User: The target is General stress protein from Pontibacillus.

Target sequence: MAVTLLQNYNELKEKLAQHERVMLFKHSLTCPISSGAKEAYENYSSETETPMFMLNIQESREFSNKVAEEFGVKHESPQVLLFNGDKVTWNTSHWHIKEGALAKADQ

Starting binder: GGVERMLARLVRDDAAFERVKRRFRRERRRLSPDARLLARLIIASVEALRAGRMDEDDIEALLTVMRDHQRIVRNQ

Modelled complex:
């Protein structure tokens, strides 16, 4: 499935209300490390039923910062967060964003 | 620390950066697949930084990766 780009925090809240489990990827448009993470994230999206979303940090700084504030998770760039309900239950960042790590967290 | 000084050197010193790239090319067959990918990502990130394309978040990500994998950057 294609990864869906979210535009703002309210869209994320809607997805969290609609699904028991959600992944969110915070992508840096300007960082080659994040380009590698994006490839891993997109590859994994074809192997799971978990809804997978993303934001582009440079386009949505307020959204990105609000996620960190509202869920109490330190902002990293790039970063993947796994939500179960309204809580972040796992996250990883930078070079650690690999298909195997995503699959393990998504069990 | 030392990783910040190494990054600054790679950004400003063409000869130092070229030596790092040559060392990677010479040794890439002896590197694990993960180490080869990491080296490529670090090199691409330094190139982006030299071109002025990286913001503060991106620079911190690069520093974090370099700190975590110092053996690729400093000692190999």
């Amino acid at each position: 499935m294609a990864v869906t780009l979210l535009q703002n925090y309210n869209e994320l809240k809607e997805k969290l209300a609609q699904h028991e489990r959600v992944m969110l990827f915070k992508h840096s448009l300007t960082c080659p490390i994040s380009s590698g993470a994006k490839e891993a994230y997109e590859n994994y999206s074809s192997e799971t039923e978990t809804p997978m979303f993303m934001l582009n940090i440079q386009e949505s700084r307020e959204f990105s910062n609000k996620v960190a504030e509202e869920f109490g998770v330190k902002h990293e760039s790039p970063q993947v967060l796994l939500f179960n309900g309204d809580k972040v239950t796992w996250n990883t960042s930078h070079w650690h964003i690999k298909e195997g790590a995503l699959a393990k967290a998504d069990q | 620390g030392g990783v910040e000084r190494m990054l600054a050197r790679l950004v400003r010193d063409d000869a130092a950066f070229e030596r790092v790239k040559r060392r990677f090319r010479r040794e890439r067959r002896r590197l694990s697949p993960d180490a080869r990918l990491l080296a490529r990502l670090i090199i691409a990130s330094v190139e982006a930084l030299r071109a002025g394309r990286m913001d503060e978040d991106d620079i911190e990500a690069l520093l974090t990766v370099m700190r975590d994998h110092q053996r690729i950057v400093r000692n190999q």

Reply: All the structures and binding effects here are computed, and experiments would be needed to confirm them.

User: In the first step, how do D34->Q, D55->E and A61->E affect the binder's recognition of the target?

Reply: Predicted recognition suffers badly, so the starting design stays. Binder D34 and D55 form salt bridges with target K98 and R61 respectively, and binder A61 rests against target H94. Glutamine removes a charge, while the glutamates add length or bulk. The variant has no reliable pose, and the blame cannot be divided.

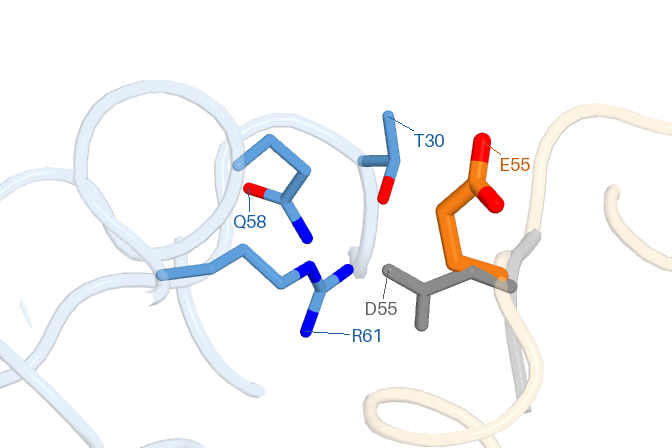
D55->E overlaid on the earlier pose near target T30, Q58 and R61, with the old side chain gray, the new one orange and target residues blue. The close-ups each come from a single predicted structure, whose polar contacts are dashed; the text follows the consensus of the predictions, so the two can differ.

User: Does R53->V leave binding unchanged?

Reply: No, predicted binding drops sharply, and the edit is discarded. Binder R53 sits in a loop and only grazes target T30, which does little to explain the loss. Arginine may help the loop's shape or the binder's charge balance.

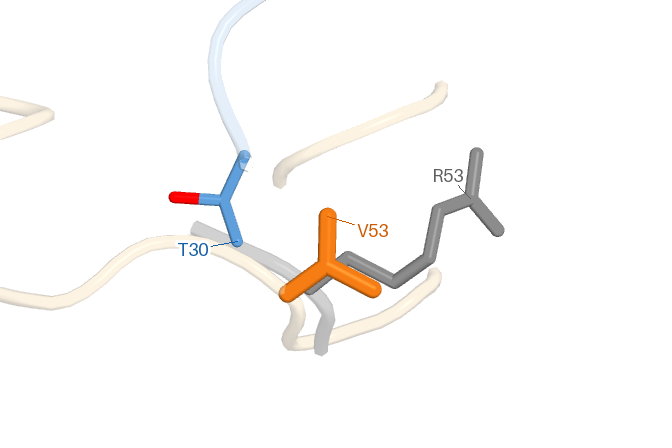
R53->V overlaid on the earlier pose near target T30.

User: Do A44->M, A61->M and L62->Y strengthen binding?

Reply: No, modelled binding gets much weaker. Binder A44 lies against target P32 and A61 against target H94, while L62 brushes target I33. All three side chains grow, so crowding is plausible, though no clear pose emerges to confirm it. None is kept.

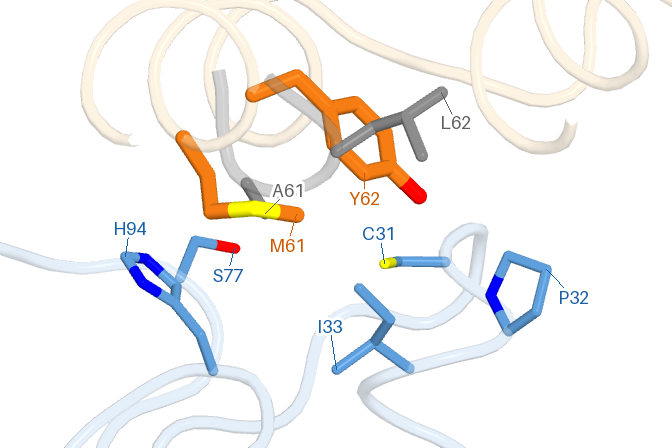
A61->M and L62->Y with target C31, P32, I33, S77 and H94.

User: What do R53->M, A61->E and L62->V do to recognition?

Reply: It is predicted to suffer greatly, and the set is dropped. Binder R53 and L62 have only marginal contact with the target, but A61->E puts a charged group where a methyl meets target H94. That may be a poor fit, although the other edits could matter as much.

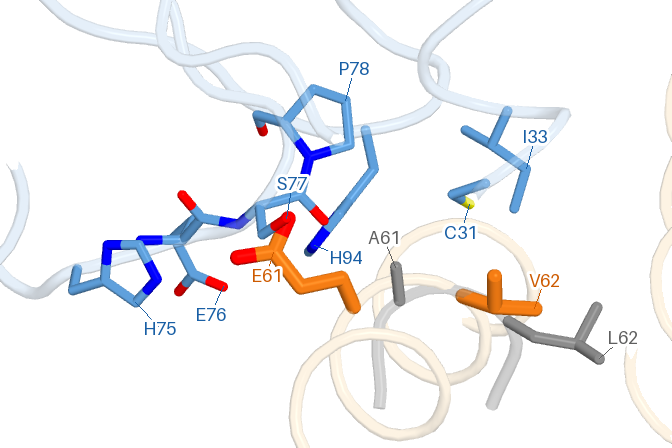
A61->E and L62->V overlaid on the earlier pose near target I33, H75, S77 and H94.

User: Is binding unchanged by A48->Y, D57->N and A61->H?

Reply: No, computed binding falls steeply, so these are rejected. Binder D57 forms a salt bridge with target R61, hydrogen-bonds to target H75 and touches target S77. Asparagine keeps its shape but loses its charge. Rings also replace the alanines facing target P32 and H94, so the cause remains open.

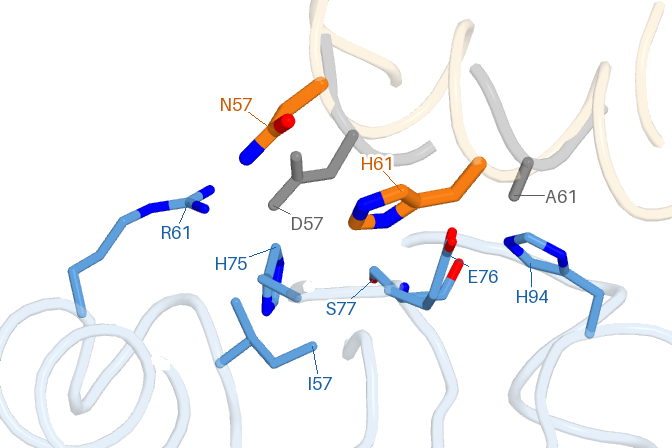
D57->N and A61->H overlaid on the earlier pose near target R61, H75, S77 and H94.

User: Does A44->F alone strengthen binding?

Reply: No, predicted binding is far weaker, and alanine stays. Binder A44, on helix 3, sits against target P32. Aromatic rings often pair well with proline, but no dependable pose is found here. I infer that the space suits a methyl and cannot take a ring.

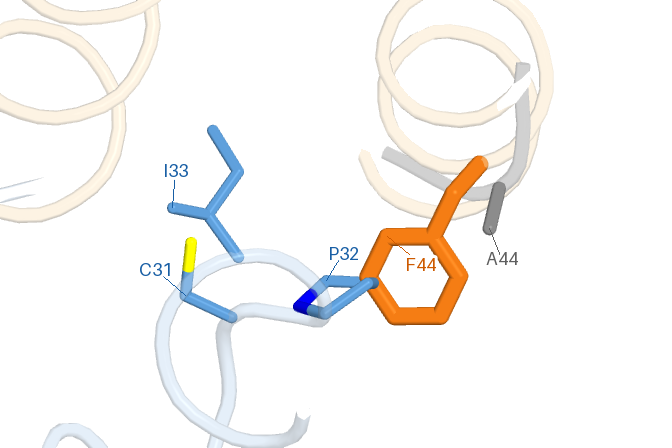
A44->F overlaid on the earlier pose near target C31, P32 and I33.

User: Could you help me understand the effect of A61->V on recognition?

Reply: Modelled recognition suffers heavily, and the edit is dropped. Binder A61, on helix 4, touches target H94. Even valine's modest, branched bulk leaves the docking uncertain. Together with the glutamate, methionine and histidine variants, this suggests there is little spare room.

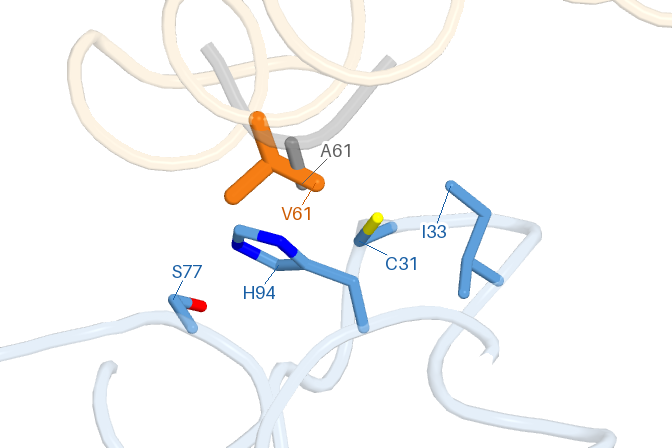
A61->V with target C31, I33, S77 and H94.

User: Does D58->L leave binding where it was?

Reply: No, predicted binding goes far down, so aspartate remains. Binder D58 hydrogen-bonds to target S28 and T30 and nestles against T30 and C31. Leucine is of similar size but cannot accept hydrogen bonds, which this target loop probably needs from its partner.

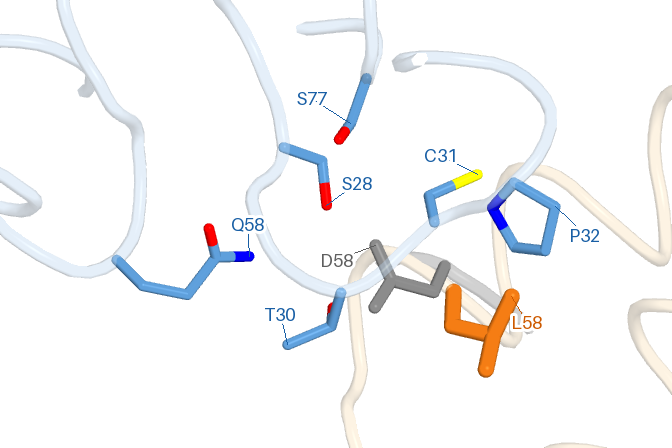
D58->L with target S28, T30, C31, P32, Q58 and S77.

User: Do S45->T, D55->P and V65->T make binding stronger?

Reply: No, it is computed to be much weaker, and none carries forward. Proline removes binder D55's hydrogen bond to target Q58 and salt bridge with target R61, and constrains the loop. The threonines add a branch beside target P32 and a hydroxyl against nonpolar target I33. Any of these could contribute.

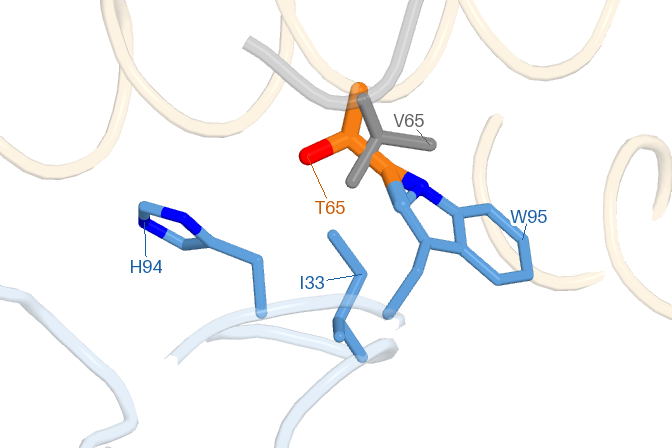
V65->T with target I33, H94 and W95.

User: How does recognition respond to L37->F, L38->Y and D58->K?

Reply: It deteriorates severely in the prediction, so the set is discarded. Binder L37 and L38 both lean on target W95, where larger rings might not fit. Lysine also reverses the charge at binder position 58 and cannot accept hydrogen bonds from the target loop, echoing the likely problem with leucine.

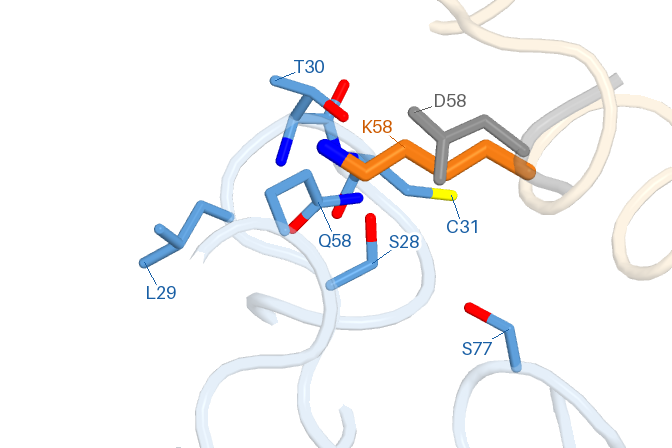
D58->K overlaid on the earlier pose near target S28, T30, C31 and Q58.

User: Does L62->A leave binding unchanged?

Reply: No, modelled binding drops a long way, and leucine stays. Its slight contact with target I33 hardly accounts for that. Binder L62 may support the packing of its own helices, which tyrosine and valine could also have disturbed.

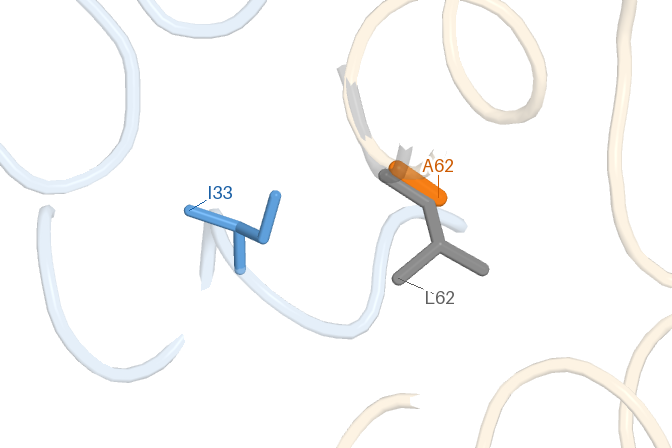
L62->A beside target I33.

User: Do L37->A, S45->K and R53->L strengthen binding?

Reply: No, expected binding is far weaker, and all are dropped. Alanine shortens binder L37's reach toward target W95, and lysine puts a long, charged chain where binder S45 meets target P32. R53 is replaced too, a change that was costly alone with valine. No trustworthy pose separates these effects.

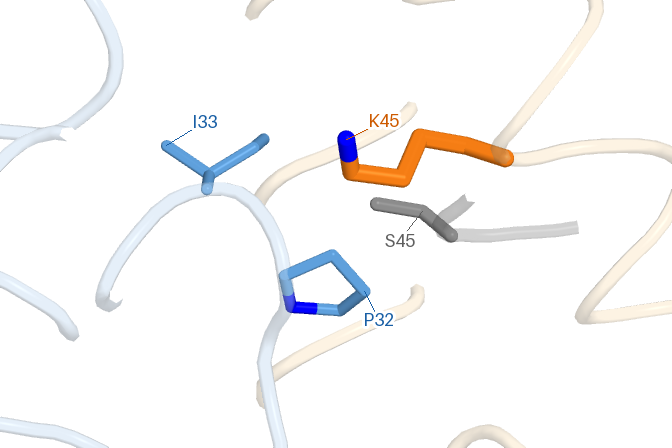
S45->K with target P32 and I33.

User: I wonder what A44->G, S45->K and M54->E mean for recognition.

Reply: Predicted recognition suffers greatly, so they are not kept. Binder A44 and S45 both contact target P32. Glycine removes a methyl and can loosen a helix, while lysine adds bulk. Binder M54, which only skims target T30, gains a charge. No single edit can be singled out.

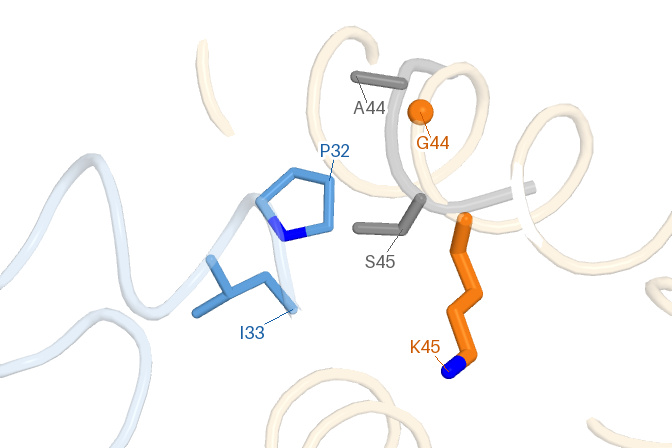
S45->K and A44->G overlaid on the earlier pose near target P32 and I33.

User: Does binding stay the same with L37->V, S45->R and V65->I?

Reply: No, computed binding falls sharply, and the starting design remains the best design so far. The edits at binder positions 37 and 65 reshape nonpolar contacts with target W95 and I33. Arginine is another enlargement of binder S45 beside target P32, hinting at tight space, although that position is never edited alone in these steps.

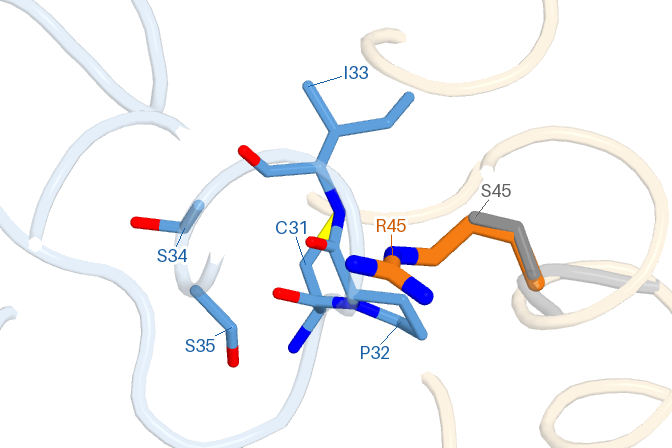
S45->R overlaid on the earlier pose near target C31, P32, I33, S34 and S35.

User: Does D34->L strengthen binding?

Reply: No, predicted binding gets much weaker, so the edit is rejected. Binder D34 touches target W95 and forms a salt bridge with target K98. Leucine could suit the tryptophan but, like glutamine earlier, lacks the negative charge. That charge is probably what matters.

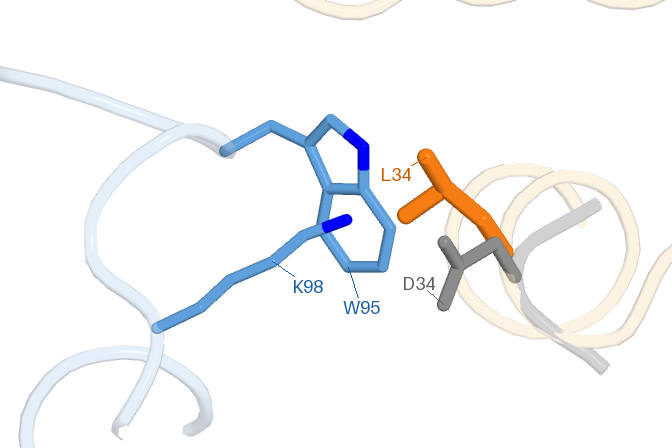
D34->L overlaid on the earlier pose near target W95 and K98.

User: What effect does A48->R have on recognition?

Reply: Predicted recognition improves, making this the best design so far. Like alanine, the binder's new R48 contacts target P32, but it also hydrogen-bonds to the backbone of target T30. That reach may explain the gain, and the tyrosine in an earlier set lacks the same flexibility. Meanwhile, binder A61 loses contact with target H94.

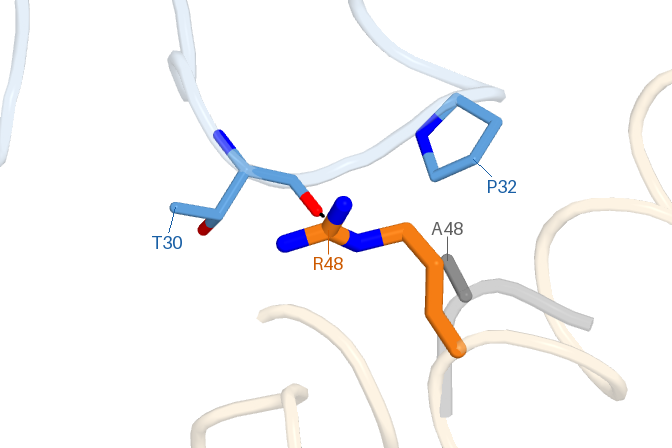
A48->R with target T30 and P32.

User: With R48 in place, does P33->A leave binding unchanged?

Reply: No, modelled binding goes up, and this becomes the best design so far. Neither proline nor alanine at binder position 33 touches the target consistently, so contacts do not explain it. Alanine favors helices and may help helix 3 position the neighboring binder D34.

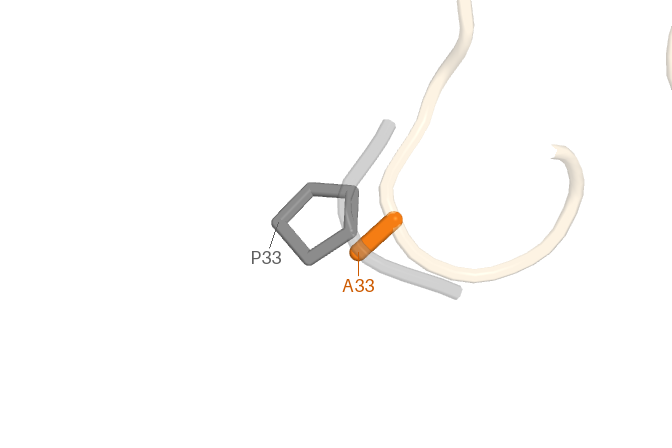
P33->A, with the old binder overlaid on the new pose and no target residue near enough to draw.

User: Do R48->A, L49->A and T64->V strengthen binding further?

Reply: Yes, predicted binding strengthens, and all three carry forward into the best design so far. Binder position 48 gives up its hydrogen bond to target T30 but still meets target P32, so that bond is dispensable here. Binder position 49 has no lasting target contact either way. Binder V64 keeps threonine's contact with target H94, with a methyl replacing the hydroxyl. That may suit the ring better, but the credit belongs to the set.

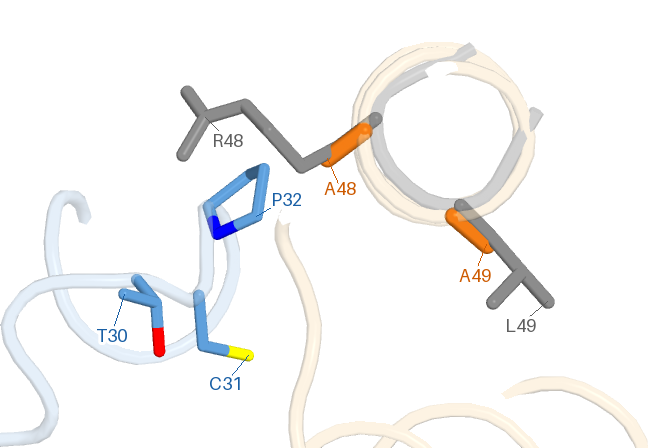
R48->A and L49->A with target T30, C31 and P32.

User: How do R53->H, D57->Q and D58->W affect recognition?

Reply: Computed recognition suffers badly, and the best design so far stands. Binder D57 loses the charge that pairs with target R61, and a bulky ring replaces binder D58 at target S28 and T30. Binder R53, near target T30, changes as well. No reliable pose remains, as with every earlier edit at these positions.

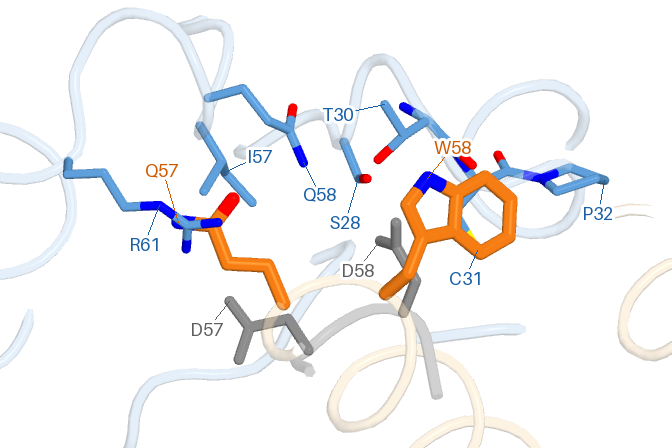
D58->W and D57->Q overlaid on the earlier pose near target S28, T30, C31, Q58 and R61.

User: Which design is best overall, and what does this target want?

Reply: The best carries P33->A, L49->A and T64->V, with position 48 back to alanine. It is predicted to bind far better than the start, with a confidently modelled interface.

Final binder: GGVERMLARLVRDDAAFERVKRRFRRERRRLSADARLLARLIIASVEAARAGRMDEDDIEALLVVMRDHQRIVRNQ

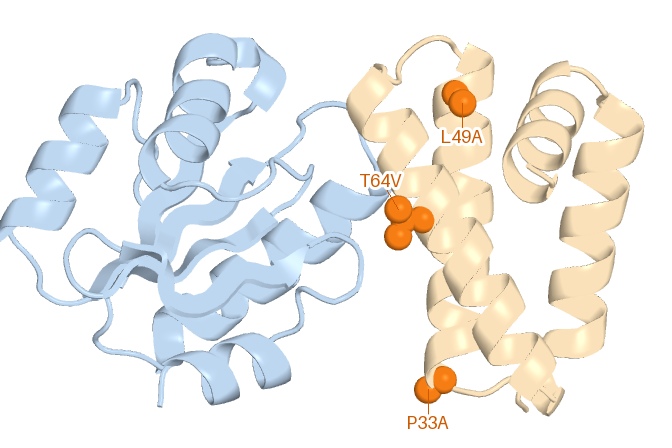
The whole final complex, with the target pale blue, the binder pale orange and side chains that differ from the start as orange spheres.

The predictions favor keeping the binder's aspartates: D34 for target K98, D55 for target Q58 and R61, D57 for target R61 and H75, and D58 for target S28 and T30. The evidence is most direct for D34 and D58, which were each edited alone.

They also favor compact binder residues around target P32, namely A44, S45 and A48, although position 48 accepts arginine. Nonpolar binder side chains cover the nearby surface, with L41 and V65 on target I33, V64 on target H94, and L38 and I72 on target W95. Binder D68 also hydrogen-bonds to that tryptophan. Away from the interface, alanine is preferred to proline at binder position 33.

The predictions argue against removing those negative charges, enlarging binder A44 or A61, or treating binder R53 and L62 as free to change because they scarcely touch the target.